The target is a SAV-6107-like HEPN domain-containing protein from Actinomycetes.

Target sequence: MPDSASLHEALDRLAADATALRQRLRRTPVDGVQVMTARITEAQALAAAALRLFLDLERVPPRDQAHLLRLDHLARTAKAAQDASAELTAALARAVENERRRRDATTSPPVLLRPTPQQFVASAADLLDGLLSPLREQPRPTDAPVPPAR

Starting minibinder: NEEDSSYISEIWELFFEYRRVARESDGSDESRRRKAELLREFEEVAARAVAAGVLTDDEAREIRAQMLFGA

Folding the sequences together gives this model.
């Protein structure tokens, strides 16, 4: 019957999902294979959601500048989520390699001069930072105080 | 020591900066120049780290390969 999800609601959910994932990456230790694979899956779901919205929006005919900017933002969101998924996969690969080296114990645990899994996770979170500005609104003016409204 | 930690920190800053620029590259001359600039900076810091005994040559080559291949 009615198309229940409006474009506004779907875009808000996408932004909220991106924000939630970024916060999980920054605030919660991403240790262990199960947690890392969950974060990878979440990033992949984010990319899929952005692409689905892109396709839904592309079906709507008029193509003014605002419409094209929205399509561009959705494509960039999908790309950023895919890139974040790739960084999280690198974190997983590093964690597995570290566990393998610990168990195989050559002469000593290597002092690894390589990025830690947490550095790859931080990189994934940084890639998601750029999504919020294009999806939501212009940056707030930094010089003007925002008076509280009741 | 703190000097060794400084080399390693700068190497990782360049490593992740290169990866980000490579991912955002649009193929423009500016983008290609920025990547080349970061690679030269990485090689300079890595060479100093090798000379200081912080990295081996093999370690520096591995990091460089991961930086270029993972981009």
């Amino acid at each position: 019957m009615p198309d229940s999800a409006s474009l506004h609601e779907a875009l808000d959910r996408l932004a909220a999902d991106a924000t939630a994932l970024r916060q999980r990456l920054r605030r919660t230790p991403v240790d262990g294979v199960q947690v890392m694979t969950a974060r990878i899956t979440e990033a992949q779901a984010l990319a899929a959601a952005a692409l689905r919205l892109f396709l839904d929006l592309e079906r709507v005919p008029p193509r003014d500048q605002a419409h094209l900017l929205r399509l561009d933002h959705l494509a960039r969101t999908a790309k950023a989520a895919q890139d974040a998924s790739a960084e999280l996969t690198a974190a997983l690969a590093r964690a597995v390699e570290n566990e393998r080296r610990r168990r195989d114990a050559t002469t000593s645990p290597p002092v690894l001069l390589r990025p830690t899994p947490q550095q790859f996770v931080a990189s994934a979170a940084d890639l998601l930072d750029g999504l919020l500005s294009p999806l939501r609104e212009q940056p707030r003016p930094t010089d003007a105080p925002v008076p509280p409204a009741r | 020591n703190e000097e060794d930690s400084s080399y390693i920190s700068e190497i990782w800053e360049l490593f992740f900066e290169y990866r980000r620029v490579a991912r955002e590259s649009d193929g423009s001359d500016e983008s290609r120049r920025r990547k080349a600039e970061l690679l030269r900076e990485f090689e300079e810091v890595a060479a100093r780290a090798v000379a200081a005994g912080v990295l081996t040559d093999d370690e520096a080559r591995e990091i460089r390969a991961q930086m270029l291949f993972g981009a």

Every structure here is a model, and every verdict on binding is a prediction drawn from it, not a measurement.

## Round 1: Positions 23 and 62

R23K+E62W is predicted to be harmless, and the starting design remains the baseline. Arg23, in the binder's first helix, forms salt bridges with the target's Asp83 and Glu87 and a backbone hydrogen bond with its Lys79. Lysine keeps that hydrogen bond and lies against Asp83 and Leu127, but makes neither salt bridge. In the binder's third helix, Trp62 rests on the target's Arg114, which Glu62 only grazes. Either the salt bridges are worth little or the new packing offsets their loss.

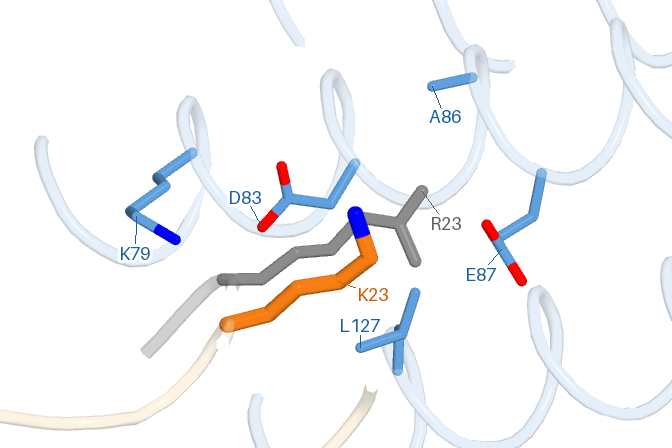
R23K beside target Lys79, Asp83, Ala86, Glu87 and Leu127, with the old side chain in gray, the new one in orange and target residues in blue. Here and below, any dashes link polar atoms that lie close in one sampled model; the text counts only contacts that most of the models share.

## Round 2: Position 19

With R19I, predicted affinity decreases sharply. The binder's Arg19, one helical turn from position 23, forms a salt bridge with the target's Glu87. Isoleucine is short, branched and uncharged, so it cannot replace that pairing, and the variant has no reliable modeled placement. The salt bridge looks like an anchor, and Arg19 stays.

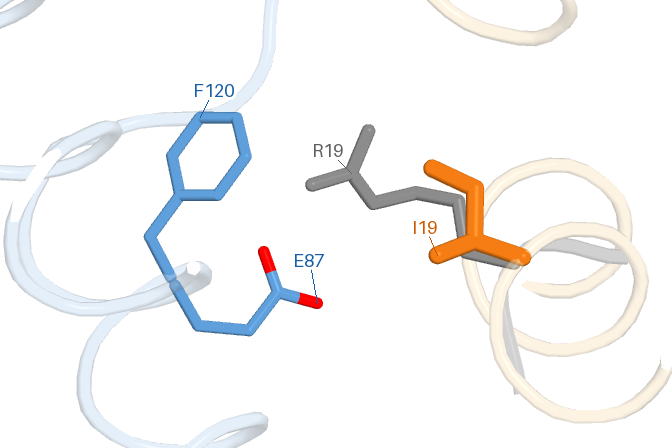
R19I laid onto the baseline pose, near target Glu87 and Phe120.

## Round 3: Position 8

I8L leaves predicted affinity about the same and is not kept. Early in the binder's first helix, Ile8 brushes Leu113 in a target loop, whereas leucine settles against neighboring Leu112. One greasy contact replaces another, apparently to no advantage.

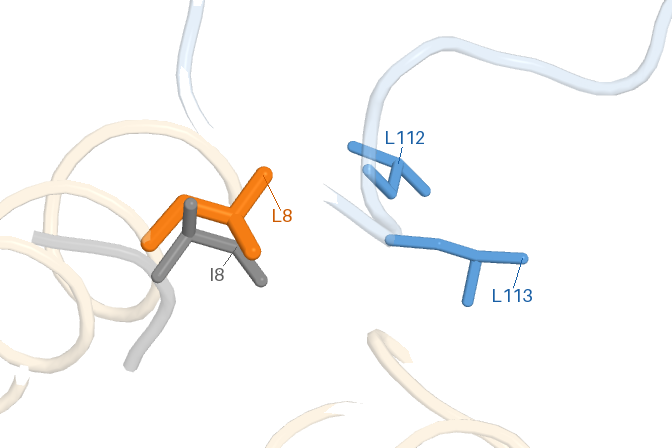
I8L with target Leu112 and Leu113.

## Round 4: Positions 59 and 62

E59D+E62L is predicted to be harmful and is dropped. Both glutamates sit in the binder's third helix, where Glu59 skims the target's Leu113 and Glu62 its Arg114. The variant cannot be placed with confidence, and such faint contacts do not explain why. Aspartate favors helices less than glutamate, and leucine removes a negative charge near Arg114, though tryptophan is tolerated there in round 1. Neither mutation can be singled out.

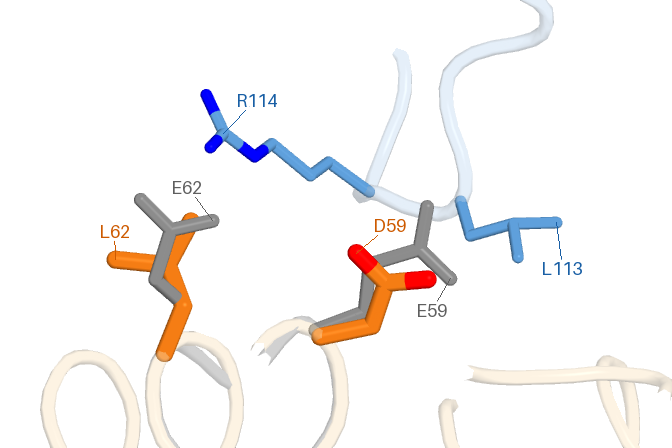
E59D+E62L superimposed on the baseline pose, with target Leu113 and Arg114.

## Round 5: Positions 15 and 59

Predicted affinity decreases with F15M+E59L, so the baseline stands. Phe15, in the binder's first helix, lies against the target's Pro115, and flat aromatic rings pair well with proline. Flexible methionine may fit less well, and the model finds no dependable arrangement. However, the binder also loses Glu59 near the target's Leu113, so the cause is unsettled.

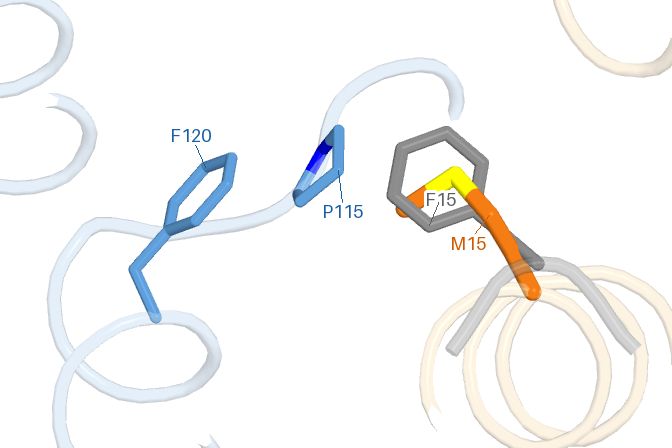
F15M with target Pro115 and Phe120.

## Round 6: Positions 12 and 16

W12F+F16H is predicted to be very harmful and is discarded. The binder's Trp12 covers the target loop at Leu113, Arg114 and Pro115. One turn along, Phe16 nestles among the target's Pro115, Gln119, Phe120 and Ser123. The pair shrinks one ring and makes the other polar, and no trustworthy pose results. Histidine may suit this partly hydrophobic patch poorly, but this round cannot separate the two effects.

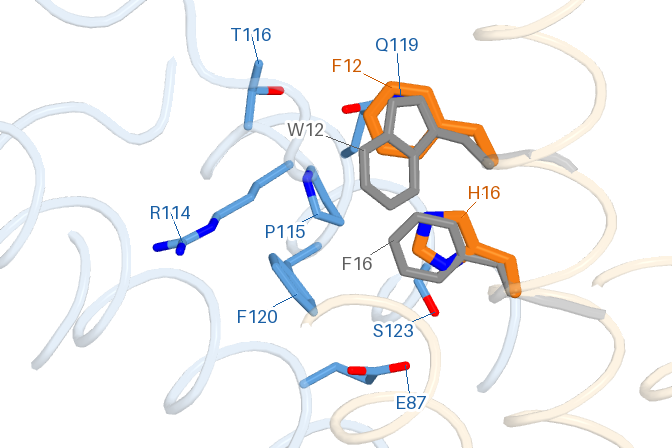
W12F+F16H laid onto the baseline pose, with target Glu87, Arg114, Pro115, Thr116, Gln119, Phe120 and Ser123.

## Round 7: Position 54

V54W makes no real difference to predicted affinity and is set aside. Neither valine nor tryptophan at this binder loop position touches the target consistently, yet the pose shifts. The binder's Glu59 gains a salt bridge with the target's Arg114 and its Gln66 a hydrogen bond with Arg94, while its Trp12 loses Leu113. These indirect changes seem to cancel.

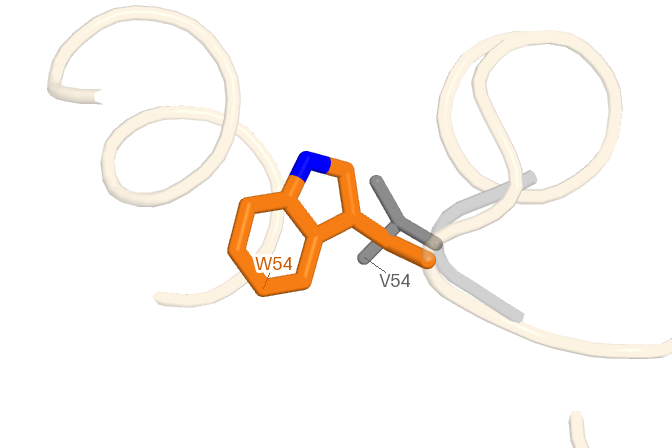
V54W with the old binder laid onto the new pose and no target residue close enough to draw.

## Round 8: Positions 19 and 59

R19Y+E59S causes a large decrease in predicted affinity and is rejected. Tyrosine can donate a hydrogen bond, but lacks the charge that pairs the binder's Arg19 with the target's Glu87. Serine replaces a glutamate that only skims the target's Leu113. The binder's position again becomes uncertain. E59S may contribute, but losing Arg19 is enough for a similar drop in round 2.

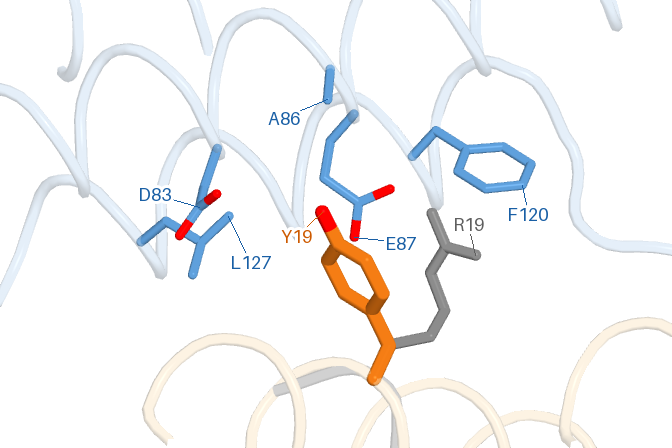
R19Y superimposed on the baseline pose, among target Asp83, Ala86, Glu87, Phe120 and Leu127.

## Round 9: Positions 12 and 62

W12E+E62D is predicted to be harmless, leaving the baseline unchanged. The binder's Glu12 gives up tryptophan's hold on the target loop and instead touches and hydrogen-bonds to Gln119. Its Asp62 grazes the target's Leu113 in place of Arg114. As the pose shifts, the binder's Gln66 gains a hydrogen bond to Arg94, and its Arg23 packs less against Glu87. Tryptophan thus seems dispensable at position 12, at least when polar contacts compensate.

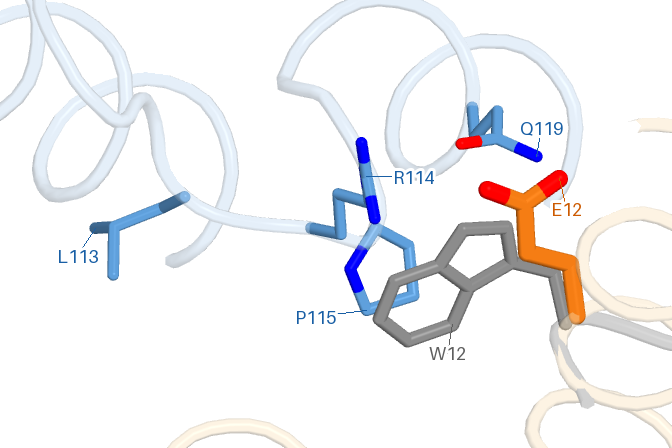
W12E with target Leu113, Arg114, Pro115 and Gln119.

## Round 10: Positions 23 and 24

With R23Y+E24R, predicted affinity increases, and the variant becomes the baseline. The binder's Tyr23 retains the backbone hydrogen bond to the target's Lys79 and spreads over Asp83, Ala86, Glu87 and Leu127. It trades both salt bridges for broader packing and a hydrogen bond to Glu87, which fits round 1's hint that those bridges are replaceable.

The binder's Glu24 has no lasting target contact, whereas Arg24 just reaches Asp126 and Leu127. Nearby, the binder's Arg20 gains a salt bridge with Asp126. Reversing the charge near this target acid may help, so the credit belongs to the pair.

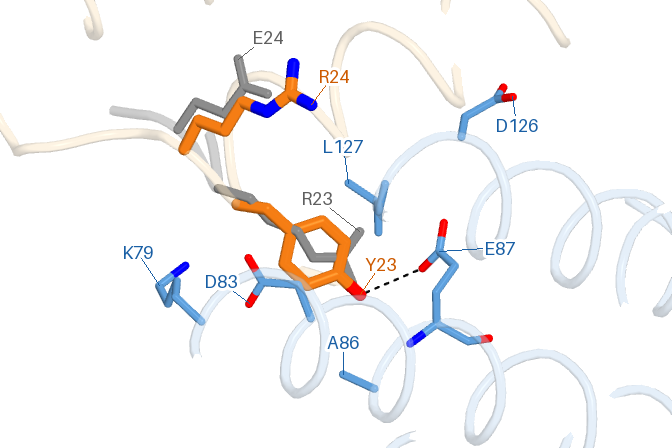
R23Y+E24R with target Lys79, Asp83, Ala86, Glu87, Asp126 and Leu127.

## Round 11: Position 12

W12F is predicted to be helpful and joins the baseline. The binder's Trp12 by now touches the target's Leu113, Arg114, Pro115 and Gln119, and phenylalanine keeps all but Leu113. Meanwhile, the binder's Gln66 gains a hydrogen bond to Arg94 and leans on Phe120. The smaller ring may let the third helix settle closer. This also points to F16H as the likelier problem in round 6, although the baseline differs.

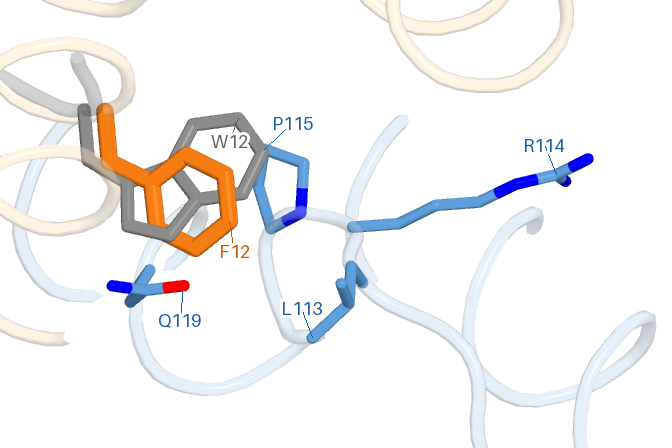
W12F with target Leu113, Arg114, Pro115 and Gln119.

## Round 12: Positions 54 and 63

V54M+I63V lowers predicted affinity and is not carried forward. In the binder's loop, Met54 brushes the target's Leu113 just as valine now does. In its third helix, Val63 keeps isoleucine's light touch on Leu113 and adds one on Arg114. The clearest loss is elsewhere, as the binder's Gln66 comes off the target's Phe120. Altered packing within the binder could be responsible, but the contacts do not identify which mutation matters.

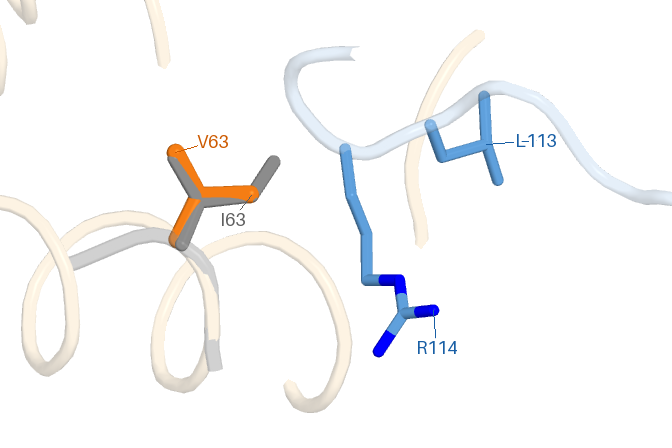
I63V with target Leu113 and Arg114.

## Round 13: Positions 59 and 66

Predicted affinity increases with E59Q+Q66E, and both mutations enter the baseline. The binder's Gln66 hydrogen-bonds to the target's Arg94 and rests on Phe120. Glutamate, similar in shape but negatively charged, gives up Phe120 and forms salt bridges with both Arg94 and Arg114. The binder's Gln59 has a looser contact with Leu113 than Glu59 does. Placing an acid between two arginines is the more plausible source of the gain, though neither mutation is tested alone.

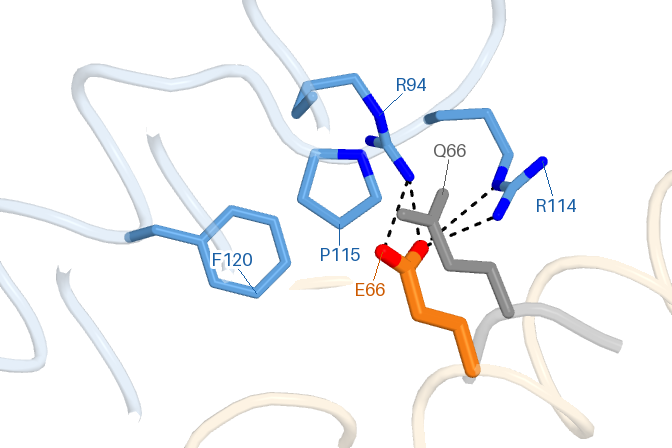
Q66E with target Arg94, Arg114, Pro115 and Phe120.

## Round 14: Positions 13 and 16

E13Q+F16D is predicted to be severely harmful, and the baseline holds. The binder's Glu13 has no persistent target contact, but its Phe16 fills the patch formed by the target's Pro115, Gln119, Phe120 and Ser123. Aspartate removes the ring and brings a charge that is costly to bury, and the model no longer places the binder reliably. As in round 6, a polar residue at position 16 is the main suspect.

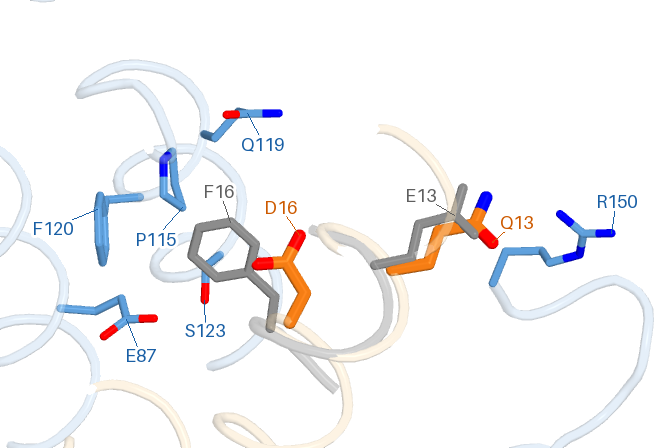
E13Q+F16D laid onto the baseline pose, with target Glu87, Pro115, Gln119, Phe120, Ser123 and Arg150.

## Round 15: Positions 15 and 66

F15M+E66Y sends predicted affinity steeply down and is discarded. The binder's Phe15 now contacts both Pro115 and Phe120 of the target, while its Glu66 bridges Arg94 and Arg114. Methionine removes the aromatic ring, tyrosine removes the charge, and no convincing pose remains. Either loss could matter. Both variants containing F15M fare poorly, but each carries a second mutation.

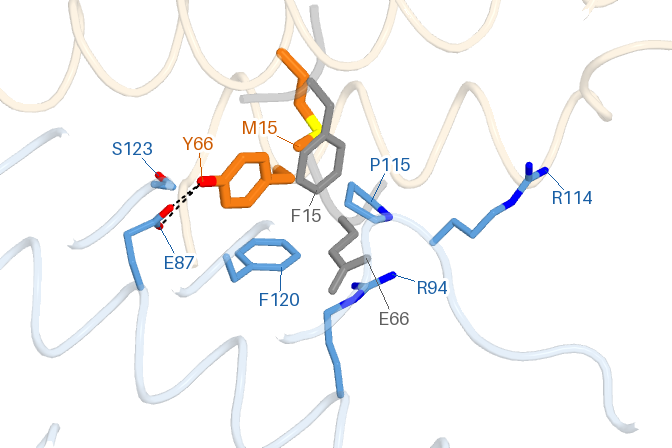
F15M+E66Y with target Glu87, Arg94, Arg114, Pro115, Phe120 and Ser123.

## Round 16: Position 13

E13D is predicted to be harmless but is not adopted. Neither acid at this spot in the binder's first helix makes a stable target contact, so shortening the side chain probably has little to disturb. That tolerance is consistent with position 16 driving the loss in round 14.

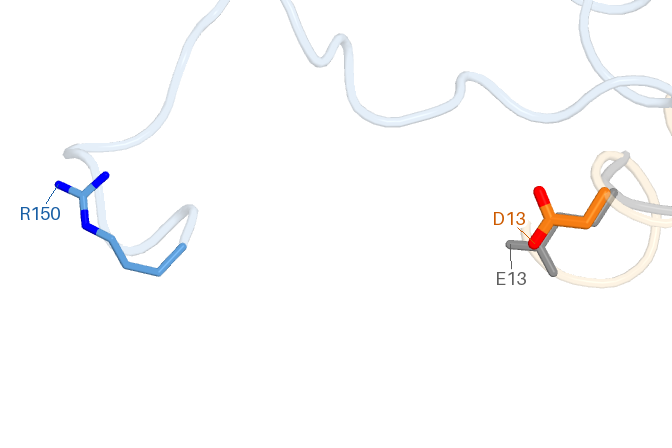
E13D with target Arg150.

## Round 17: Position 21

Predicted affinity holds level with V21A, so Val21 stays. Neither valine nor alanine at this first-helix position engages the target consistently. The binder's neighboring Arg20 gains a hydrogen bond to the target's Ser123 and packs against Asp126, but these extra contacts bring no clear modeled benefit.

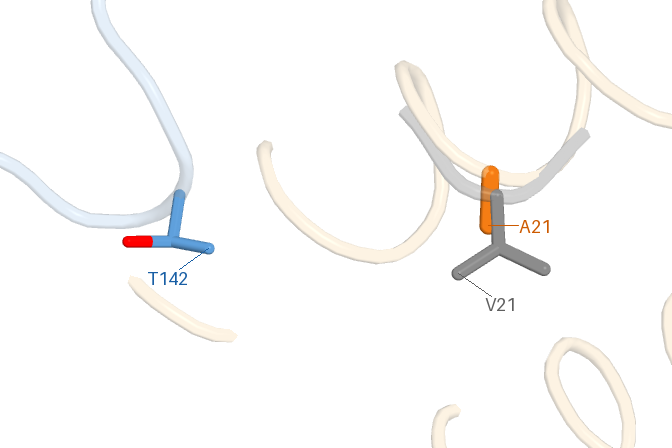
V21A with target Thr142.

## What the target wants

The best design is the baseline from round 13, carrying W12F+R23Y+E24R+E59Q+Q66E. Its modeled interface is confident, and its predicted affinity is far higher than that of the starting design.

Final minibinder: NEEDSSYISEIFELFFEYRRVAYRSDGSDESRRRKAELLREFEEVAARAVAAGVLTDDQAREIRAEMLFGA

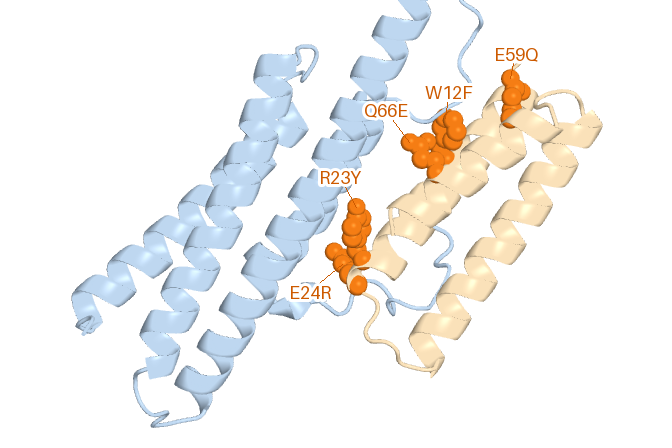
The final complex, with the target in pale blue, the binder in pale orange and side chains that differ from the start as orange spheres.

The predictions favor an aromatic face on the binder's first helix. Phe12, Phe15 and Phe16 gather around the target's Pro115 and between them reach Arg114, Gln119, Phe120 and Ser123. Position 12 accepts some variety, with phenylalanine preferred to tryptophan. Farther along, the models favor arginine at 19 to pair with the target's Glu87, and tyrosine at 23, tested together with Arg24, to cover Asp83, Ala86, Glu87 and Leu127.

On the third helix, they favor acids facing the target's arginines: in the final model, Glu66 pairs with Arg94 and Arg114, and Glu62 with Arg114. The binder's loop adds hydrophobic contact through Leu55 on the target's Leu113, although that position is never varied.

Above all, the predictions argue against giving up the binder's Arg19. With less certainty, because the mutations come in pairs, they also disfavor polar residues at 16, methionine at 15 and trading the acid at 66 for tyrosine. Conservative changes at the binder's peripheral positions 8, 13 and 21 are expected to do little.